The target is ubiquitin-fold modifier-conjugating enzyme 1 from Dictyostelium discoideum. The site is a helical surface that mixes hydrophobic and charged side chains, together with a neighbouring strand and its flanking loops.

Target sequence: MDNHTKQTVQQIPLLTVKAGPRDGDKWIDRLKEEYQALIKYVEINKKADNDWFNIESNPLGTRWQGKCWYIYNFKKYEFDLEFDMPVTYPETAPEIAIPELDGKTEKMYRGGKICLTIHFKPLWSRNVPHFGIAHALALGLAPWLAAEVPHLVDNGIIKHKEDK

Starting design, a 67-residue minibinder: GLTERQKRQVEAWIYIFGITDPEESKKVEDAFEELYEKHPEIGDALSVNILAQAVLKSPDLREILLN

A model of the two together, with the target as the first chain:
């Protein structure tokens, strides 16, 4: 496990309740943990001057949406993101989509669902039920943006607002 | 005061965080009302970032929501 992954795990609270969106009151207990972990992750990011995402859910916590940002060559690129909590959550990590990039990169499945590295699913599985939405963002989406956004920009596939 | 959308979201968070004490519920509602009053640029946002800002600016909210 590299030092970045260790630092991320140490900073984000681990979750305890093994419950998915159809598990009634236990889902509400899990959702409390999800919000607490997300709040603490955002606090860490604000202190590091790296406030790179903002998400919200429907009242039942089953559908999430928001925005994320990545800075490349002194420009801030903004993307809409969304995901549903899978029925088998937390056994299965949520599949994060960036619909505006659908069809623009090979690192993506149908509907704009980002394609994570081969290492992500085993890492997630080893840590069930302790990883949550904050971990999917920190260990999945953040590295995906870092690998993919420079490529999309350099090849002219996406342009910053000021360049359009 | 809070908009109807803000009231519904704050009520949802009170439920999710398991807050049953009327005094704690009142503190949560008052803290969000103060936050939105002092920070009108936030608008009608109902996001994790707003929860984090609220916790950063309110020791009472931090104690209630994170402990």

The helical part of the site runs from target Asp25 to Lys46, and the strand from target Phe53 to Ser57. Every verdict on binding comes from a prediction, and the structures too are computed rather than measured.

Each variant is built on the incumbent, the best design so far, and compared with it. Mutations carry forward only when a variant replaces the incumbent. Residues belong to the binder unless marked as the target's.

## Variant 1

What is the expected binding outcome of Gln9→Lys + Val55→Ala + Leu56→Glu?

Result: Probably diminished binding. In helix 1, Lys9 gains a salt bridge to target Glu56. In helix 3, however, the small Ala55 gives up valine's packing against target Ile39, and Glu56 loses leucine's contact with target Glu43. The lost packing plausibly outweighs the new charge pair, and the starting design remains the incumbent.

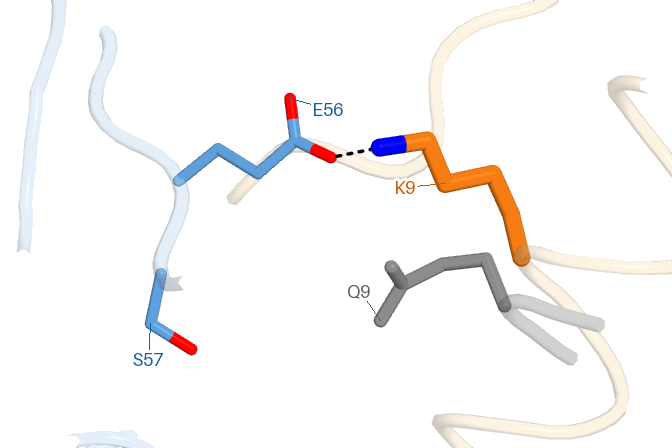
Gln9→Lys near target Glu56 and Ser57, with the old side chain in gray, the new one in orange and target residues in blue. Here and below, any dashes link polar atoms that lie close in one sampled model; the text goes by what most predictions agree on, which may be fewer bonds.

## Variant 2

Does Arg8→Glu + Glu29→Asp + Ser47→Thr leave binding unchanged?

Result: No, predicted binding goes up. Thr47, in the loop before helix 3, keeps serine's hydrogen bond to target Asn54 and, with its extra methyl group, rests against target Asn54, Ile55 and Glu56. In helix 1, Glu8 reaches target Pro59, whereas arginine had no lasting contact. Asp29 in helix 2 stays off the interface, and Leu56 parts from target Glu43. Either new patch of packing could explain the gain. All three mutations carry forward.

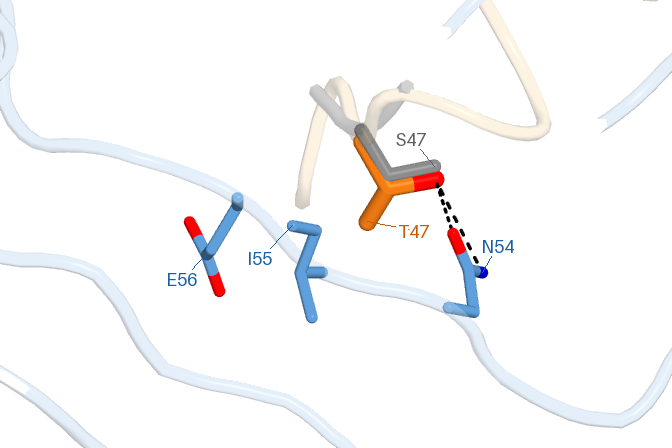
Ser47→Thr beside target Asn54, Ile55 and Glu56.

## Variant 3

Would Glu24→Lys + Ser25→Ile + Tyr36→Val + Ala45→Thr hurt how this binder sticks to the target?

Result: No, it is actually predicted to help. Loop residue Thr45 lies against target Glu56, which alanine only grazed, although Thr47 lets go of target Ile55 and Glu56. The other three positions are in helix 2 and have no stable target contact before or after. They might act through the binder's own fold, so the credit cannot go to Thr45 alone. All four mutations join the incumbent.

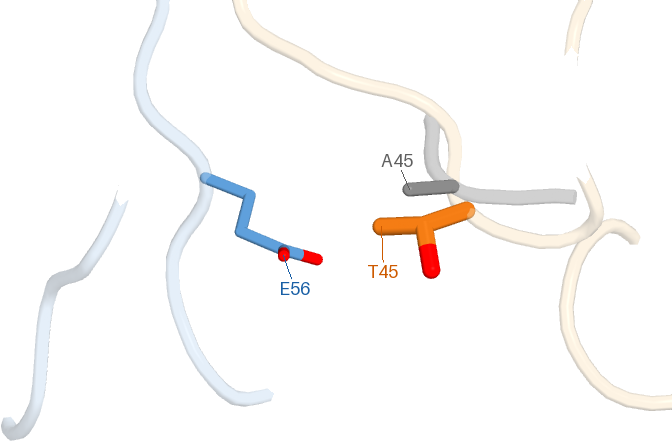
Ala45→Thr next to target Glu56.

## Variant 4

Does Glu8→Ala + Trp13→Phe + Thr47→Ser + Asp60→Glu compromise binding relative to the incumbent?

Result: Yes, it compromises predicted binding. Positions 8 and 12 both lose touch with target Pro59. Phe13 in helix 1 still meets target Tyr35 but lacks tryptophan's hydrogen bond, while Ser47 keeps its hydrogen bond to target Asn54 without the packing. Position 60 in helix 4 stays clear of the target. Several small losses may add up here, and the variant is set aside.

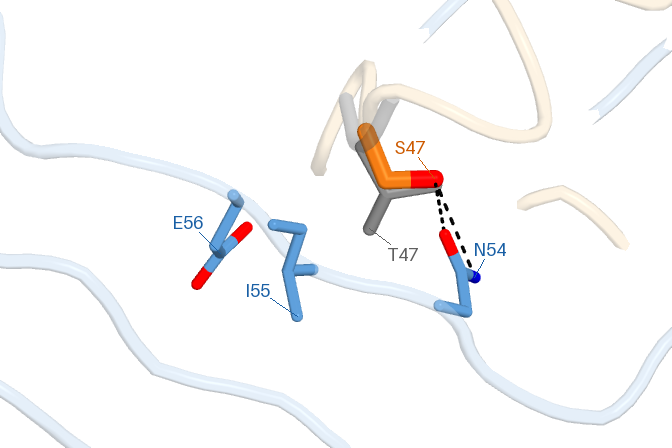
Thr47→Ser with target Asn54, Ile55 and Glu56.

## Variant 5

What is the expected binding outcome of Trp13→Leu + Thr47→Tyr + Val48→Tyr?

Result: Probably greatly diminished binding. The binder can no longer be placed reliably on the target, so only the old contacts offer clues. Val48, at the start of helix 3, nestles among target Tyr35, Leu38 and Ile55 and shares a backbone hydrogen bond with the last. Tyrosine may be too large for that space, though added bulk at 47 or the missing aromatic ring at 13 could also matter. The incumbent stays.

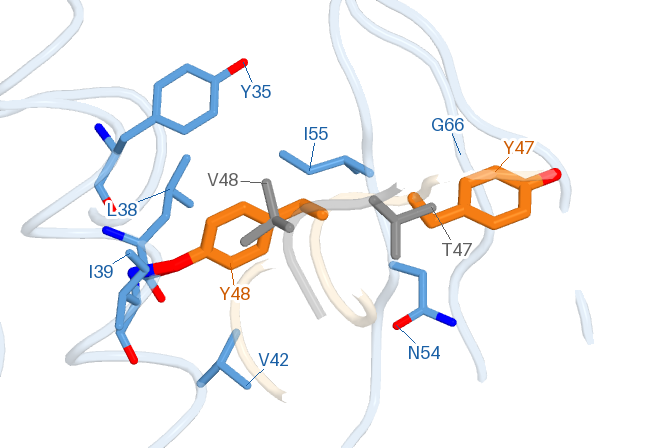
Val48→Tyr + Thr47→Tyr among target residues including Tyr35, Leu38, Asn54 and Ile55.

## Variant 6

Does Leu66→Phe leave binding unchanged?

Result: Yes, predicted binding is about the same. Leu66 in helix 4 lies against target Gln36 and Ile39. Phenylalanine keeps both contacts and extends to target Lys40, which suggests that leucine already covers the useful surface. The incumbent retains Leu66.

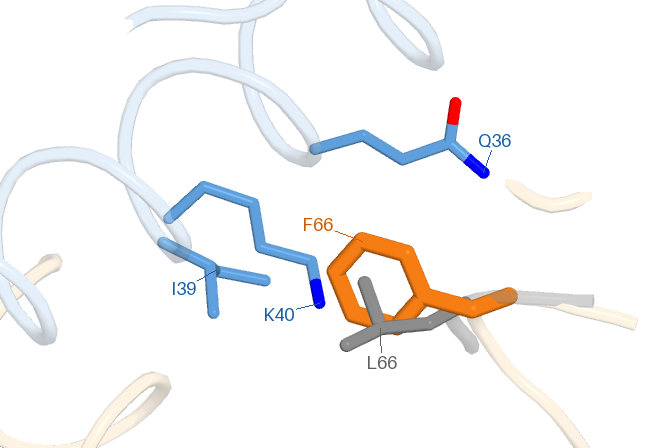
Leu66→Phe beside target Gln36, Ile39 and Lys40.

## Variant 7

Would Ala12→Phe + Ile16→Met + Leu65→Gly hurt the binder's hold on the target?

Result: Yes, it is predicted to hurt. In helix 1, Phe12 trades target Pro59 for target Ile28, which Met16 also reaches while keeping isoleucine's contacts. Their neighbours give way: Tyr15 leaves target Ile28, and target Tyr35 loses its hydrogen bond with Trp13 and its packing with Phe17. In helix 4, Gly65 drops the backbone hydrogen bond to target Gln36.

Extra bulk may shift helix 1, and flexible glycine may loosen helix 4. New contacts from Arg5 and Thr45 apparently do not compensate, and nothing is kept.

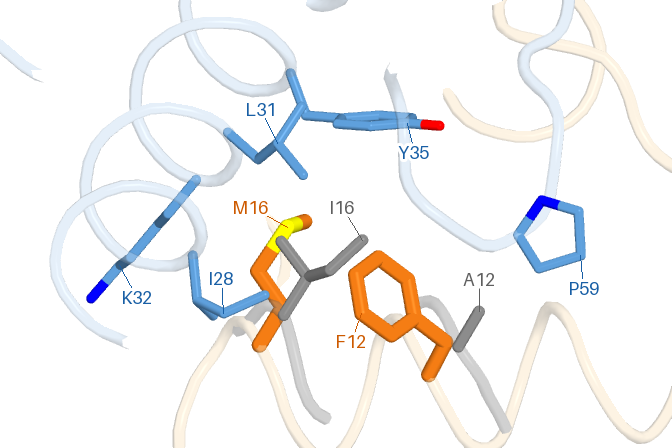
Ile16→Met + Ala12→Phe with target Ile28, Leu31, Lys32, Tyr35 and Pro59.

## Variant 8

Does Gln9→Lys + Tyr15→Lys + Thr47→Ser + Leu66→Phe compromise binding relative to the incumbent?

Result: No, it roughly matches the incumbent in the prediction. Lys9 gains a hydrogen bond to the backbone of target Ser57, and Phe66 adds contact with target Lys40. On the other hand, Lys15 only brushes target Ile28, where the tyrosine ring had rested, and Ser47 loses packing against target Asn54. These changes may cancel or may each be minor. The incumbent stands.

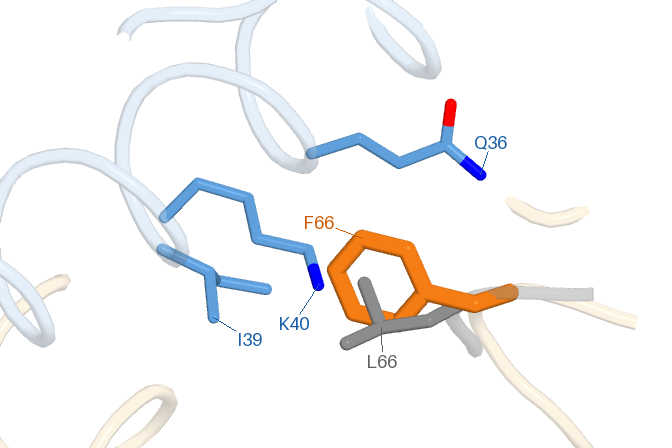
Leu66→Phe near target Gln36, Ile39 and Lys40.

## Variant 9

What is the expected binding outcome of Gln9→Lys alone?

Result: Probably unchanged binding. Glutamine skims target Tyr35 and Ser57, whereas lysine hydrogen-bonds to the backbone and side chain of that serine. Ala12 also slips off target Pro59. Hydrogen bonds at the rim of an interface compete with water, which may be why these bring no clear benefit. Gln9 stays.

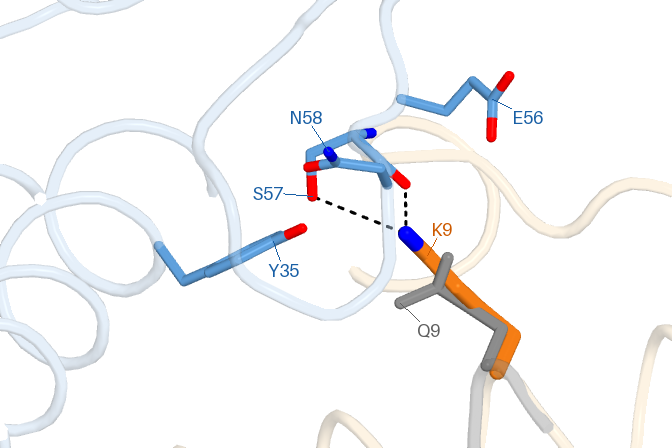
Gln9→Lys with target Tyr35, Glu56, Ser57 and Asn58.

## Variant 10

Does Trp13→Phe leave binding unchanged?

Result: Yes, computed binding is essentially unchanged. The smaller ring still leans on target Tyr35 but cannot hydrogen-bond to it, so that bond seems dispensable when aromatic packing remains. This also suggests that Phe13 alone does not account for the decline in variant 4. The incumbent keeps Trp13.

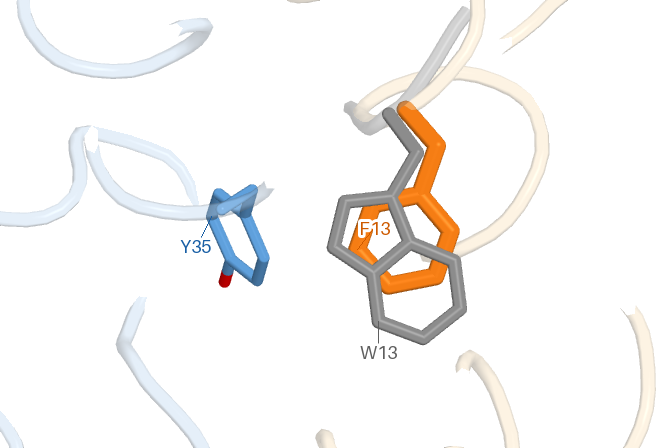
Trp13→Phe against target Tyr35.

## Variant 11

Would Trp13→Phe + Ile16→Leu + Thr45→Asp + Thr47→Asp hurt how this binder sticks to the target?

Result: Yes, it is predicted to hurt a great deal. Where Thr45 packed against target Glu56, Asp45 brings one negative charge close to another. Asp47 keeps threonine's contacts with target Asn54 but adds more negative charge to the same loop. Leu16 meets target Leu31, Lys32 and Tyr35 as isoleucine did, and Phe13 is tolerated on its own. Repulsion at the loop is thus the likeliest cause, although it is not isolated and Ala12, Tyr15 and Ala52 also lose contacts. The variant is dropped.

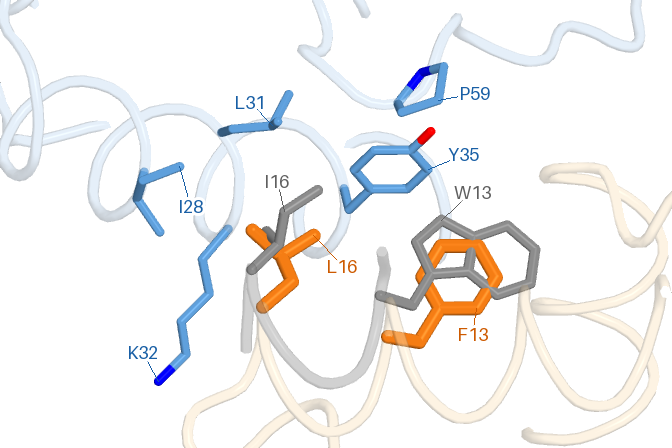
Ile16→Leu + Trp13→Phe near target Ile28, Leu31, Lys32, Tyr35 and Pro59.

## Variant 12

Does Ala12→Val + Thr47→Gln + Asn49→Leu + Arg62→Trp compromise binding relative to the incumbent?

Result: Yes, modelled binding suffers. Leu49 in helix 3 gains packing against target Val42 but cannot make asparagine's side-chain hydrogen bonds to target Lys46 and Asp51. Trp62 in helix 4 forfeits arginine's salt bridge to target Glu43 and hardly reaches target Lys40. Since Val12 and Gln47 preserve the contacts at their positions, the lost polar pairings are the more plausible explanation. None of the four carries forward.

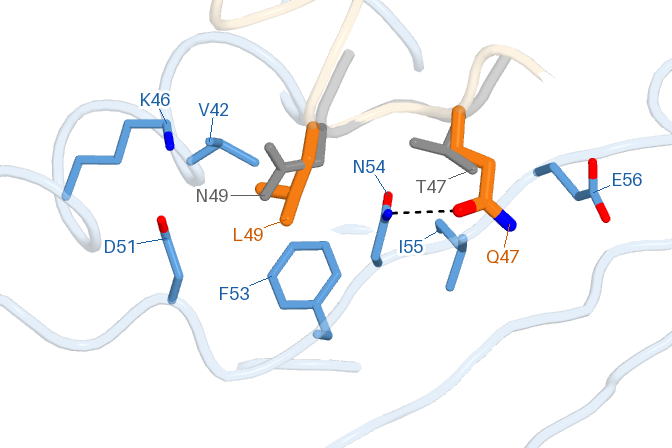
Asn49→Leu + Thr47→Gln among target residues including Val42, Lys46, Asp51, Asn54 and Glu56.

## Variant 13

What is the expected binding outcome of Thr47→Ser + Gln53→Glu + Ser58→Asn?

Result: Probably little change in binding. Glu53 in helix 3 forms a salt bridge with target Lys46, where glutamine had no regular partner. Ser47 keeps only the hydrogen bond to target Asn54, and loop position 58 remains off the interface. The new bridge may be too exposed to add much, or lost packing may offset it. The incumbent holds.

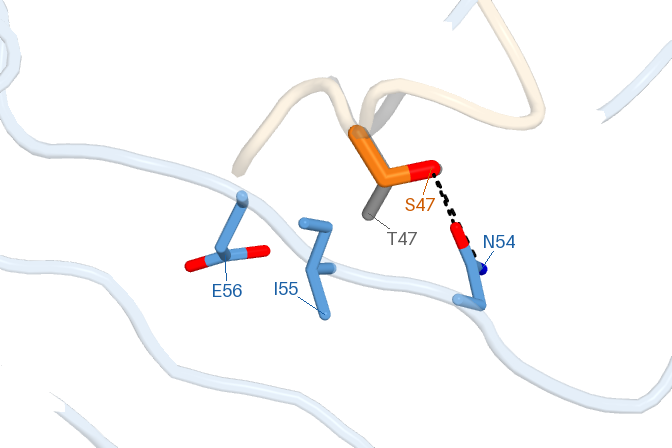
Thr47→Ser beside target Asn54, Ile55 and Glu56.

## Variant 14

Does Asn49→Asp leave binding unchanged?

Result: Yes, it is expected to stay about level. Aspartate has nearly the shape of asparagine and preserves the packing and backbone hydrogen bond with target Asn54. Its charge makes a salt bridge to target Lys46 but also sits near target Asp51, formerly a hydrogen-bond partner. Attraction and repulsion plausibly balance, and Asn49 remains.

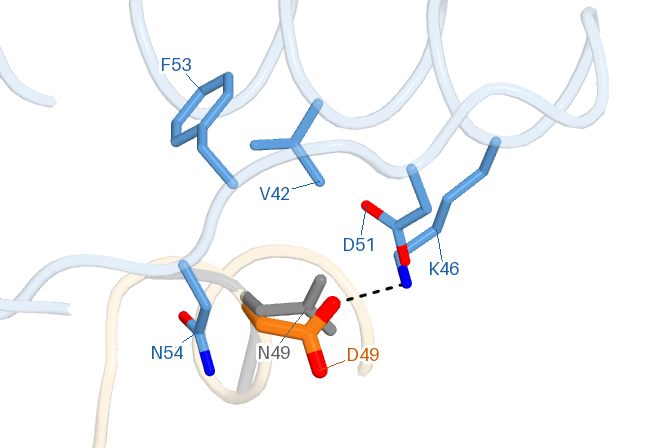
Asn49→Asp with target Val42, Lys46, Asp51, Phe53 and Asn54.

## Variant 15

Would Trp13→Tyr + Thr45→Ser + Thr47→Ser + Asn49→Asp hurt the binder's grip on the target?

Result: No, the prediction shows no real effect. Tyr13 maintains aromatic contact with target Tyr35, Ser45 swaps packing for a hydrogen bond to target Glu56, and Ser47 still bonds to target Asn54. Asp49 again lies between target Lys46 and Asp51. Unlike in variant 11, positions 45 and 47 stay uncharged, which may be why the changes are tolerated. The incumbent is retained.

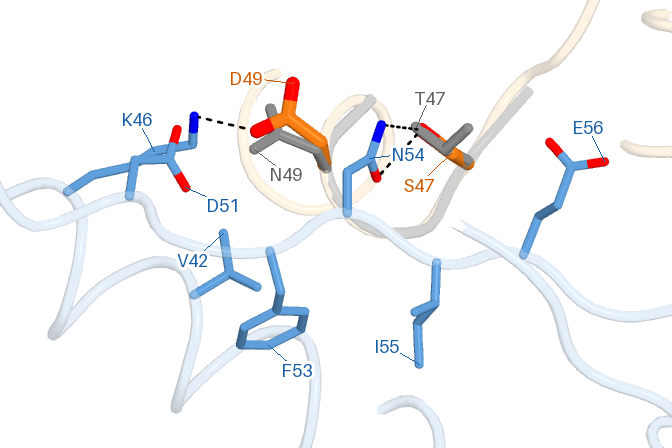
Asn49→Asp + Thr47→Ser near target residues including Lys46, Asp51, Asn54 and Glu56.

## Variant 16

Does Ile50→Asp compromise binding relative to the incumbent?

Result: No, it is a slight predicted improvement. Neither side chain at this helix 3 position makes lasting contact with the target. Nearby, Thr45 switches from packing to hydrogen bonding with target Glu56, and Thr47 settles against the same residue, while Ile16 loses contact with target Tyr35. The effect may be indirect, and the contacts do not clearly explain it. Asp50 enters the incumbent.

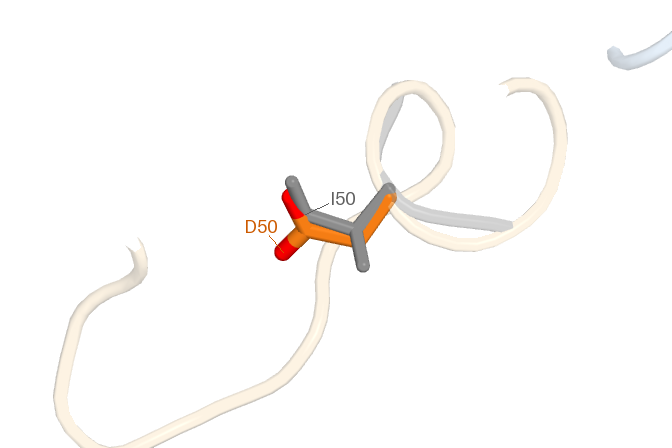
Ile50→Asp, with no target residue close enough to be drawn.

## Variant 17

What is the expected binding outcome of Trp13→Phe + Gly43→Glu + Thr47→Ser?

Result: Probably unchanged binding. Phe13 takes over tryptophan's packing against target Tyr35, and loop position 43 stays out of contact. Ser47 holds the hydrogen bond to target Asn54 but sheds the packing against target Asn54 and Glu56, while Ala52 and Val55 ease off target Ile39. The contacts do not show why these losses cost so little. The mutations are not adopted.

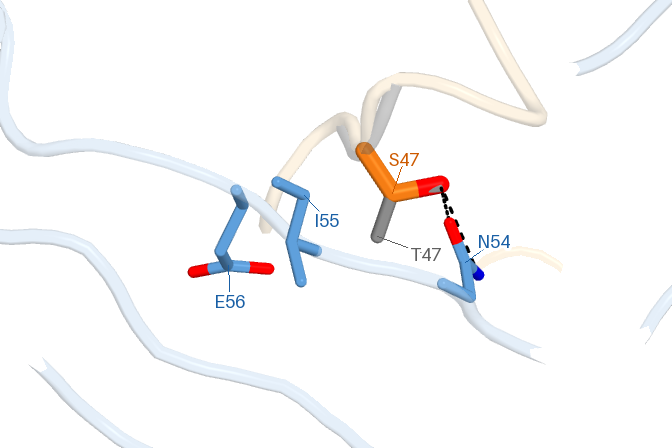
Thr47→Ser next to target Asn54, Ile55 and Glu56.

## Which design ranks highest?

Variant 16 is the best overall, and its predicted binding is far better than that of the starting design. It carries Arg8→Glu + Glu24→Lys + Ser25→Ile + Glu29→Asp + Tyr36→Val + Ala45→Thr + Ser47→Thr + Ile50→Asp, and its interface is modelled with confidence.

Final sequence: GLTERQKEQVEAWIYIFGITDPEKIKKVDDAFEELVEKHPEIGDTLTVNDLAQAVLKSPDLREILLN

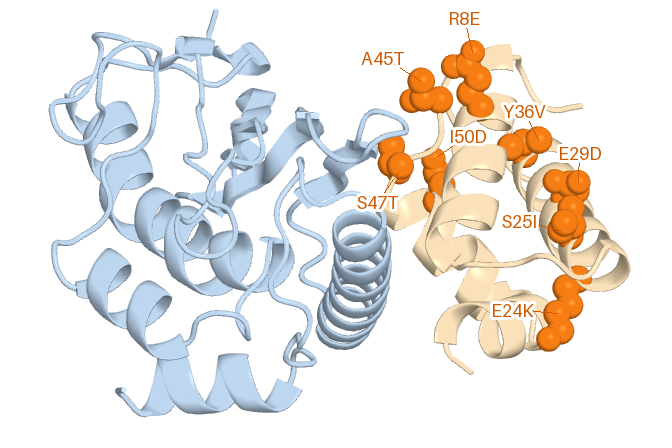
The whole final complex, with the target in pale blue, the binder in pale orange and side chains that differ from the start as orange spheres.

## What does this target want from a binder?

The predictions favor hydrophobic cover around target Tyr35 and Ile39. Trp13, Phe17, Val48 and Leu51 surround the tyrosine, while Leu51, Ala52, Val55 and Leu66 cover the isoleucine. Tyr15 and Ile16 extend the patch to target Ile28, Leu31 and Lys32. Position 13 accepts tryptophan, phenylalanine or tyrosine, and position 66 takes leucine or phenylalanine.

Along the strand, they favor a compact hydrophobic residue at 48, whose backbone pairs with target Ile55, and small, neutral hydroxyl side chains at 45 and 47, facing target Glu56 and Asn54. The best design has threonine at both, with serine tolerated. Position 49 suits asparagine or aspartate. In helix 4, Arg62 supplies a positive partner for target Glu43, and the backbone of Leu65 bonds to target Gln36.

The predictions disfavor variants with acidic residues at 45 and 47, tyrosines at 47 and 48, or nonpolar replacements at 49 and 62. The same goes for those that strip packing from 55 and 56, or combine extra bulk in helix 1 with glycine at 65. Each warning comes from mutations made in groups, so no single residue takes the blame. An extra hydrogen bond or salt bridge at the rim brings no clear predicted gain.